A tryptophan in one of the target's helices sits amid a site of hydrophobic and charged residues, flanked by a greasy loop. The target is a DUF1311 domain-containing protein from Oceaniovalibus sp. ACAM 378, and the binder is a nanobody, numbered sequentially rather than by an antibody scheme. All structures and binding outcomes here are computed predictions, not measurements.

Target: MMRFMLCVLAILPLPLMAQTTAQSAQFVDCARAQTQVDLNFCAAQDWREADVMLNDLWPLAMNMARSLGSTNGIAASDLLRDAQRAWIVYRDAACAAESQLVAGGSMMGQVAGECLARITRARSAELRLFLPDR

Starting binder: EVQLVESGGGLVQPGGSLRLSCAASGFFFFPYGMSWVRQAPGKGLEWVSYIAGFFDLTNYADSVKGRFTISRDNSKNTLYLQMNSLRAEDTASYYCARLTPSGRYFDVWGQGTLVTVSS

Backbone model:
């Protein structure tokens, strides 16, 4: 059934062409972006950068959680994974709500992307609590 | 619950046209990049097309460029694939898929819709 294939396909890298299309389509200097089209693109790029940083931290945090083992039959790594799944739902709902401040306008991409990036960076800071070494 | 549901597949003659739809539910659709991916019988997955969520960007595999058009309607949470000038080699199950924010992976898939191009 597709469930097993979906798990495998969810971790497979995209073809190089698909991975680069969003970046190669616009040559935007985000330090100087002024048009709404460029601001929307830069917000999407900012969210992408925040997501990359979180995904770099995630396996490190999970390794730490696995090393903590289980308490009362509940693995620490399962608790962290469940927290991350709930966080994704919260992130999307919170940013859907925040984007309604500009509903129907050309700014929706900027507001949504900035919200997603902000919440993702806050989550990365929380995951750093699970990193080994102080 | 996060779901993608494709529809619009069927039997069509070479040179014909079909329009596929993918209804998205259970997530904030607008910011996500989306793709169509197909699998011919007994073959591996082949990426077909991409559309960005935040800005006007589309891209196509060379094998479909000029014949297929990807589009989306964010007010209906729906992704589309217009397929024209269909050929026998377009026979496949067509899946819509959501990209992660990095664009590196597909993290949600539909169950697919079958397109058969046969005379």
């Amino acid at each position: 059934m597709m469930r097993f294939m979906l798990c495998v396909l969810a971790i497979l890298p995209l073809p190089l062409m698909a991975q680069t299309t969003a970046q190669s389509a616009q040559f935007v200097d985000c330090a100087r972006a002024q048009t709404q089209v460029d601001l929307n693109f830069c917000a999407a790029q900012d969210w992408r950068e925040a997501d990359v940083m979180l995904n770099d931290l995630w396996p490190l945090a999970m390794n730490m959680a696995r090393s903590l083992g289980s308490t009362n039959g509940i693995a620490a790594s399962d608790l962290l994974r469940d927290a991350q799944r709930a966080w994704i739902v919260y992130r999307d709902a919170a940013c859907a709500a925040e984007s309604q401040l500009v509903a129907g306008g050309s700014m929706m991409g900027q507001v949504a992307g900035e919200c997603l990036a902000r919440i993702t960076r806050a989550r990365s800071a929380e995951l750093r609590l699970f990193l080994p070494d102080r | 619950e996060v779901q993608l549901v494709e529809s619009g597949g069927g039997l069509v003659q070479p040179g014909g046209s079909l329009r596929l739809s993918c209804a998205a539910s259970g997530f904030f659709f607008f910011p996500y990049g989306m793709s169509w991916v197909r699998q011919a019988p007994g073959k591996g997955l082949e990426w077909v097309s991409y559309i960005a969520g935040f800005f006007d960007l589309t891209n196509y595999a060379d094998s479909v460029k000029g014949r297929f058009t990807i589009s989306r309607d964010n007010s209906k949470n729906t992704l589309y694939l217009q397929m024209n000038s269909l050929r026998a080699e377009d026979t496949a199950s067509y899946y819509c898929a959501r990209l992660t924010p990095s664009g590196r992976y597909f993290d949600v898939w539909g169950q697919g819709t079958l397109v058969t191009v046969s005379s």

Each design makes one swap in the binder and is compared with the reference, the best design up to that point.

## Design 1

Problem: Would P101L, in CDR3, be expected to raise or lower binding?

Solution: Lower it, most likely. P101 rests against target W47 and D51, whereas the leucine design finds no reliable pose. Proline's compact ring may suit this spot better.

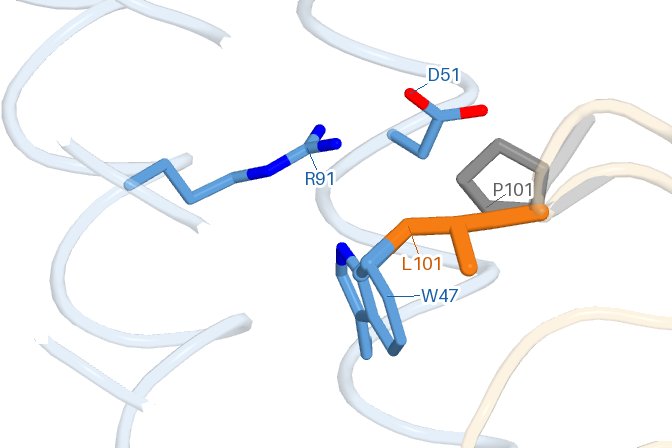
P101L near target W47, D51 and R91, with the old side chain gray, the new one orange and target residues blue. Dashes in these pictures mark polar contacts in a single prediction; some don't hold up in repeat predictions, and the text doesn't count them.

## Design 2

Problem: Is Y105M, in CDR3, a predicted help, hindrance or neither?

Solution: Neither, really, so the reference stays. Both side chains touch target I11, suggesting that either hydrophobic surface serves. The pose shifts, adding a backbone hydrogen bond from binder S102 to target R48 and contact between binder W109 and target L12.

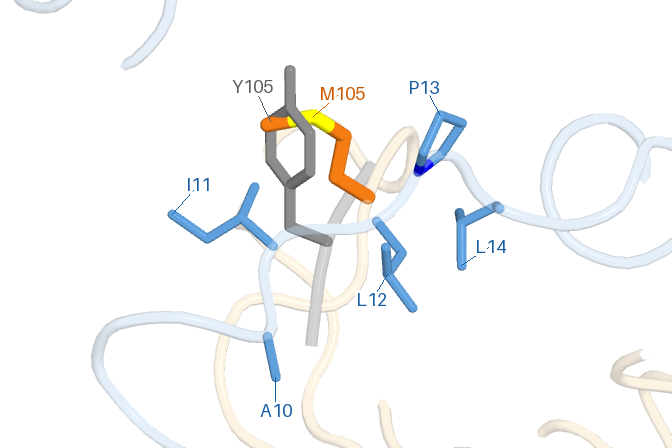
Y105M beside target residues A10 through L14.

## Design 3

Problem: Does L57E, in CDR2, weaken predicted binding?

Solution: It strengthens it, and this design becomes the reference. Leucine touches target A22, while glutamate has no lasting partner. The contacts do not explain the gain, though a charged side chain may suit an exposed position.

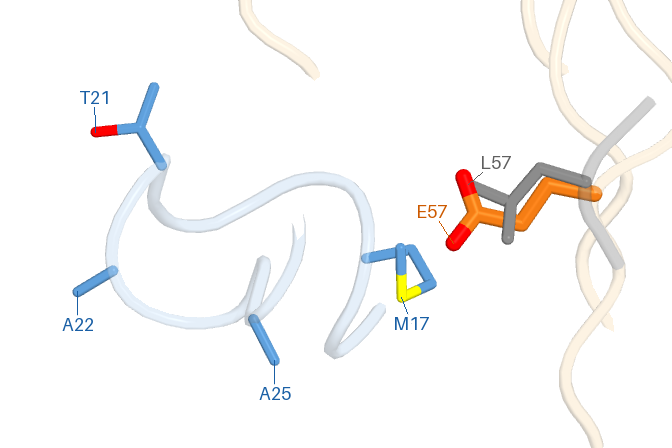
L57E near target M17, T21, A22 and A25.

## Design 4

Problem: Should P101V, in CDR3, raise or lower predicted binding?

Solution: Lower it, most likely. Valine keeps target W47 and D51 and, in a shifted pose, adds packing and a backbone hydrogen bond to target R48. Extra contacts need not mean a better design, and proline stays.

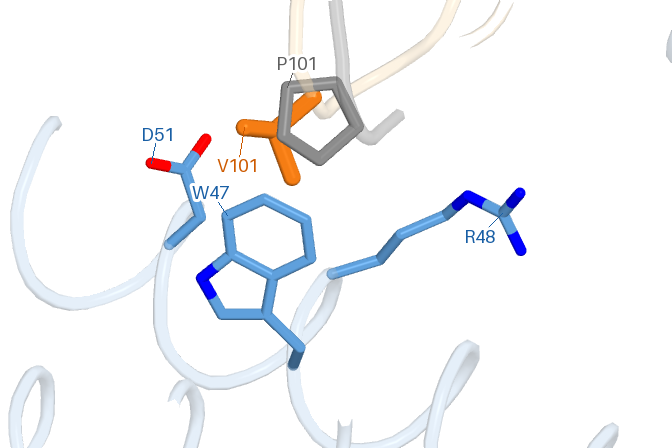
P101V with target W47, R48 and D51.

## Design 5

Problem: What is the predicted verdict on G103I, in CDR3?

Solution: A hindrance. Glycine only grazes target L14. Isoleucine lies against target R48, the pose moves, and binder P101's backbone hydrogen-bonds to that arginine. A side chain branched so near the backbone may constrain the loop unfavorably.

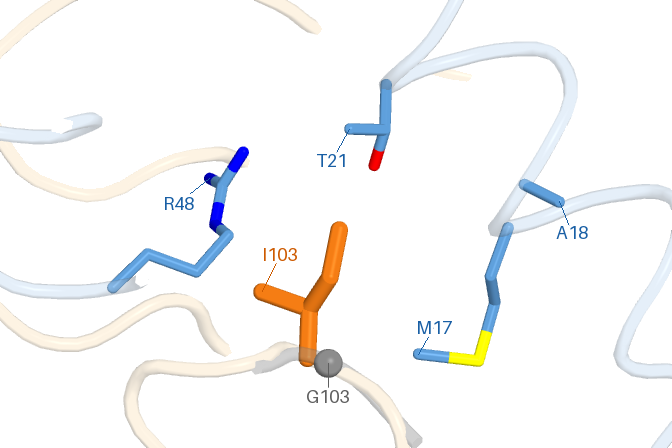
G103I near target M17, A18, T21 and R48.

## Design 6

Problem: Is F54V, in CDR2, expected to make a weaker binder?

Solution: Yes, far weaker. F54 lies across target A44, W47, G109, A112 and G113, and no dependable pose emerges with valine. Glycines and alanines leave room on a helix surface that a broad ring can cover and valine probably cannot.

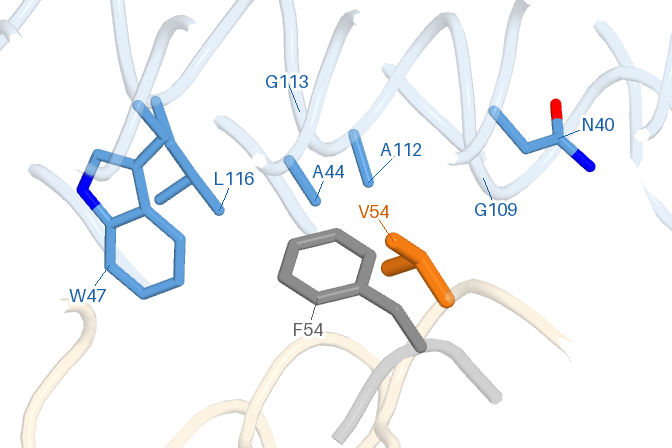
F54V among target A44, W47, G109, A112 and G113.

## Design 7

Problem: Would G103K, in CDR3, be expected to raise or lower binding?

Solution: Neither, most likely, so glycine stays. Lysine brushes target A18 and T21 instead of L14, and binder F106 loses target L12 as the pose shifts. Since lysine is tolerated, size alone seems not to explain the isoleucine result.

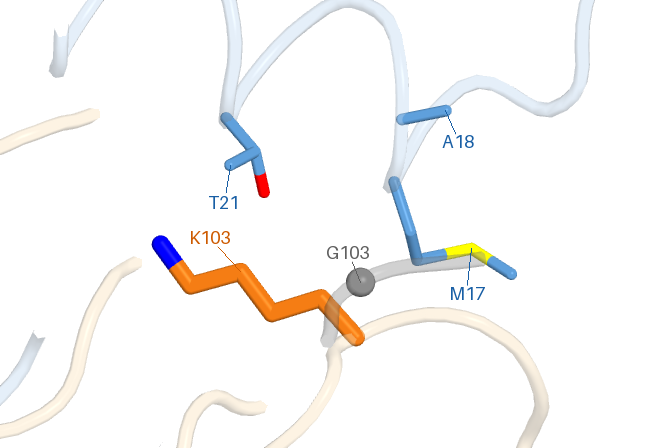
G103K near target M17, A18 and T21.

## Design 8

Problem: Is A52G, in CDR2, predicted to help, hinder or do neither?

Solution: It helps, giving a new reference. Neither residue holds a contact with the target, but binder F55 now reaches target N40. Removing the methyl group may let the loop settle differently.

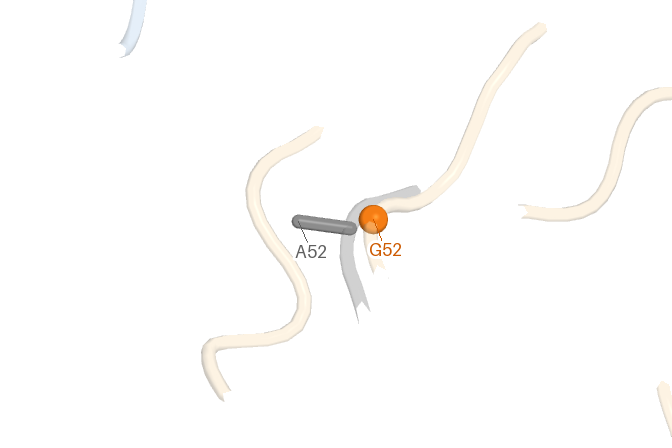
A52G, with no target residue close enough to draw.

## Design 9

Problem: Does F106Y, in CDR3, make a weaker binder in the prediction?

Solution: No, just a roughly equivalent one, so the reference stands. Tyrosine retains phenylalanine's contact with target L12 and adds L14, while a shifted pose brings binder N59 against target M17. The added hydroxyl appears to offer little among leucines.

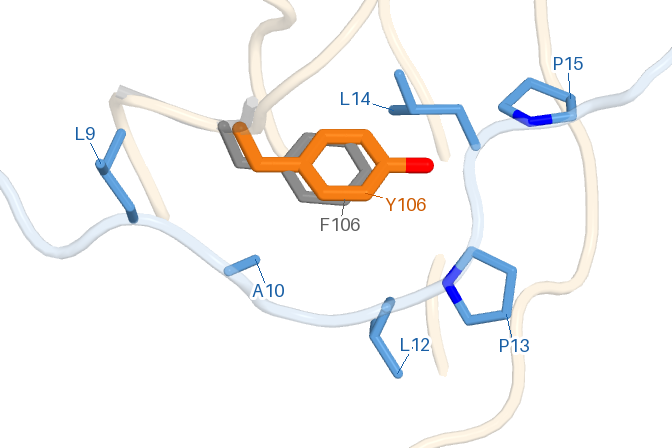
F106Y beside target L12, P13, L14 and P15.

## Design 10

Problem: Is P101K, in CDR3, expected to raise or lower binding?

Solution: Lower it sharply, most likely. Proline's contacts with target W47 and D51 give way to no credible pose. Lysine could in principle pair with the aspartate, but like leucine it may be too large here.

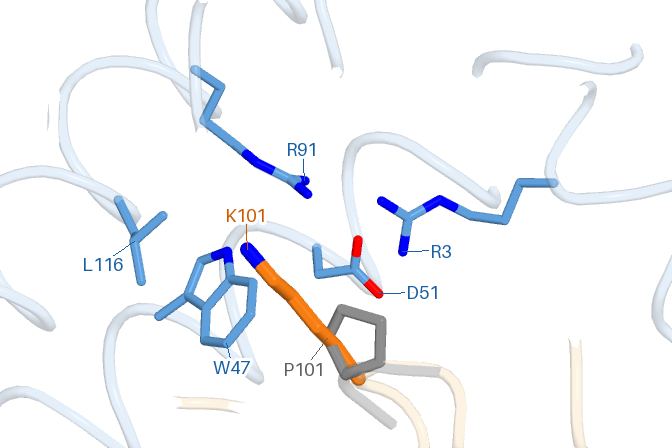
P101K laid onto the reference pose, near target W47, D51 and R91.

## Design 11

Problem: What is the predicted verdict on Y32A, in CDR1?

Solution: A major hindrance. Y32 hydrogen-bonds to target R91 and D92, and the alanine design has no trustworthy pose. Tyrosine's hydroxyl can both accept and donate hydrogen bonds, which suits this charged pair, though losing the ring may matter too.

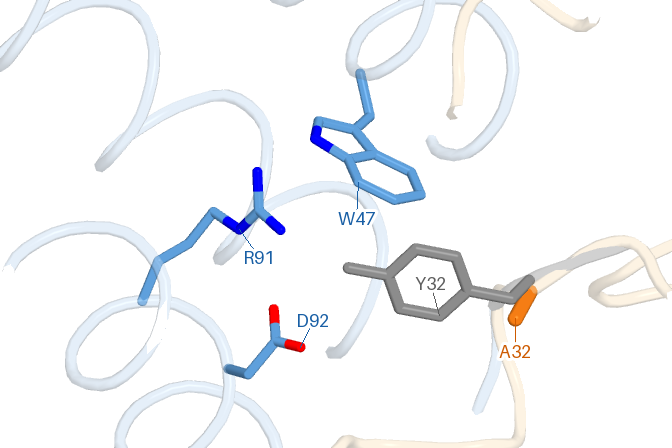
Y32A laid onto the reference pose, near target W47, R91 and D92.

## Design 12

Problem: Does F106M, in CDR3, weaken predicted binding?

Solution: No, it strengthens it, and the swap is carried forward. Phenylalanine touches target L12; methionine touches L12 and L14 and forms a backbone-to-backbone hydrogen bond with L12, although binder L45 loses that residue. Tyrosine also reaches L14 without benefit, so the gain may come from a flexible side chain letting the backbones pair.

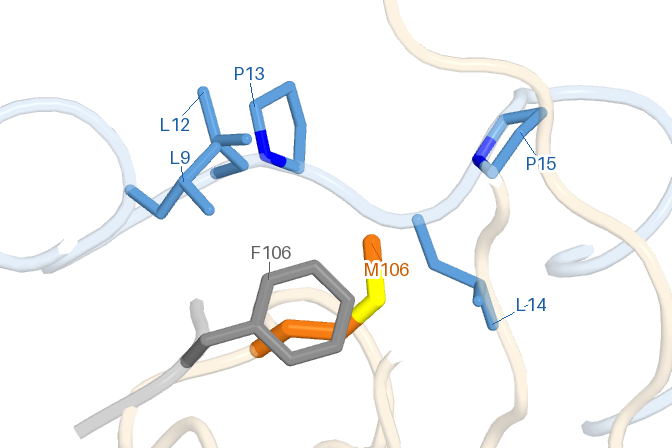
F106M beside target L12, P13, L14 and P15.

## Design 13

Problem: Should R104L, in CDR3, raise or lower predicted binding?

Solution: Lower it greatly, most likely. R104 pairs its backbone with that of target L14 and lies against target Q19, while leucine yields no reliable pose. Leucine could make the same backbone bond, so arginine's length or polarity probably matters.

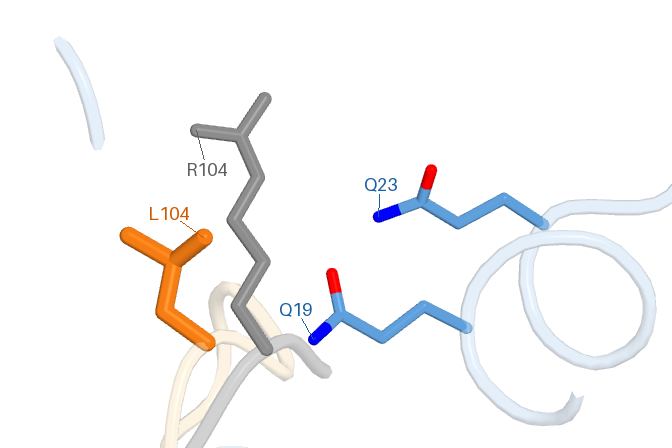
R104L laid onto the reference pose, near target Q19 and Q23.

## Design 14

Problem: Is P31A, in CDR1, a predicted help, hindrance or neither?

Solution: A help, and it joins the reference. Alanine keeps target W47 but gives up target L116, which binder F28 now touches, and binder F54 gains target A112. A smaller, less rigid residue may let these rings seat more closely.

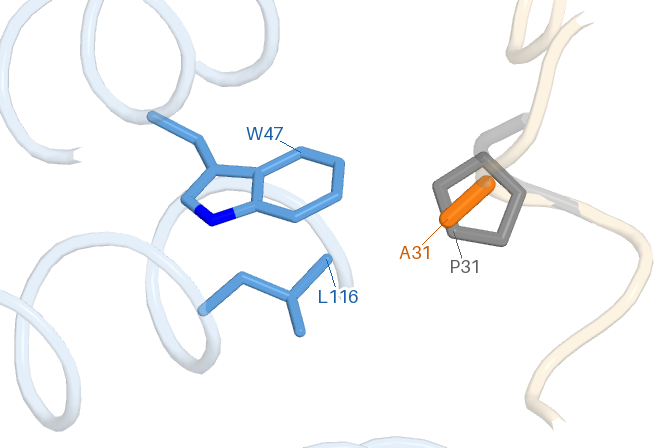
P31A with target W47 and L116.

## Design 15

Problem: With A52G, F106M and P31A now present, does P101V weaken predicted binding?

Solution: No, it is about equivalent, and proline is retained. Valine keeps target W47 and D51 but lacks the backbone hydrogen bond that P101 now makes to target R48. That bond does not track the outcome across the two valine designs, and the cost of this swap seems to depend on the surrounding sequence.

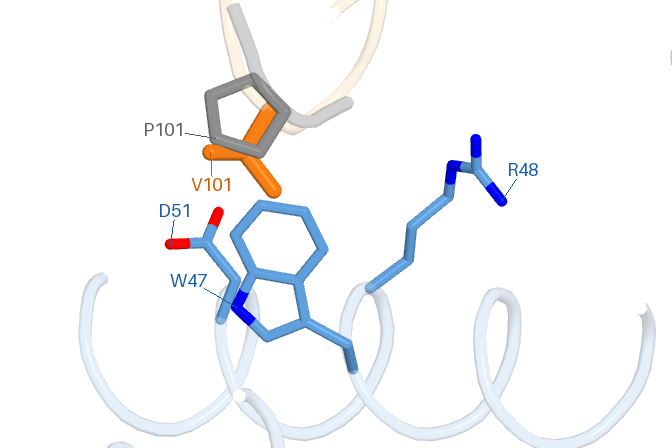
P101V with target W47, R48 and D51.

## Design 16

Problem: Would F28Y, in CDR1, be expected to raise or lower binding?

Solution: Lower it substantially, most likely, so the reference stays. F28 nestles among target D92, C95, A96, M108, A112 and L116, with a backbone hydrogen bond to D92. Tyrosine gives no convincing pose, perhaps because this mostly nonpolar hollow cannot accommodate a hydroxyl.

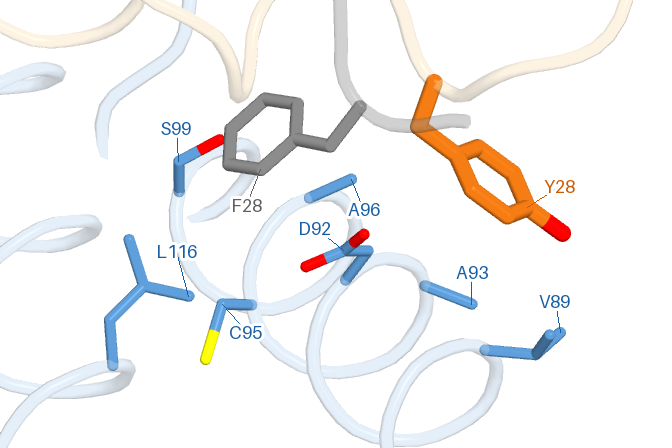
F28Y near target D92, C95, A96, S99 and L116.

## What the target wants

The best design overall is Design 14, carrying P31A + A52G + L57E + F106M. Its predicted binding is far better than the start's, and its interface is modelled with confidence.

Final binder: EVQLVESGGGLVQPGGSLRLSCAASGFFFFAYGMSWVRQAPGKGLEWVSYIGGFFDETNYADSVKGRFTISRDNSKNTLYLQMNSLRAEDTASYYCARLTPSGRYMDVWGQGTLVTVSS

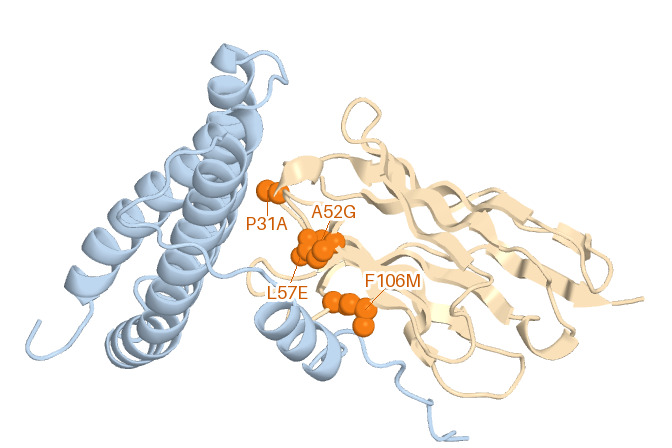
The final complex, with the target pale blue, the binder pale orange and side chains that differ from the start as orange spheres.

On the target's helices, the predictions favor phenylalanine at binder positions 28 and 54 to cover nonpolar surfaces, and tyrosine at 32 to hydrogen-bond with target R91 and D92. Binder F30 and F55 extend this packing but are untested. Against target W47, compact residues fare best: alanine at 31 and proline at 101, where valine is tolerated only in the later background.

Along the target's loop, they favor binder R104 and M106, whose backbones pair with target L14 and L12, and either tyrosine or methionine at 105 against target I11. Away from direct contact, they favor glycine at 52 and glutamate at 57.

The predictions argue against shrinking binder F54 or Y32, adding a hydroxyl to F28, and placing leucine or lysine at 101, isoleucine at 103 or leucine at 104.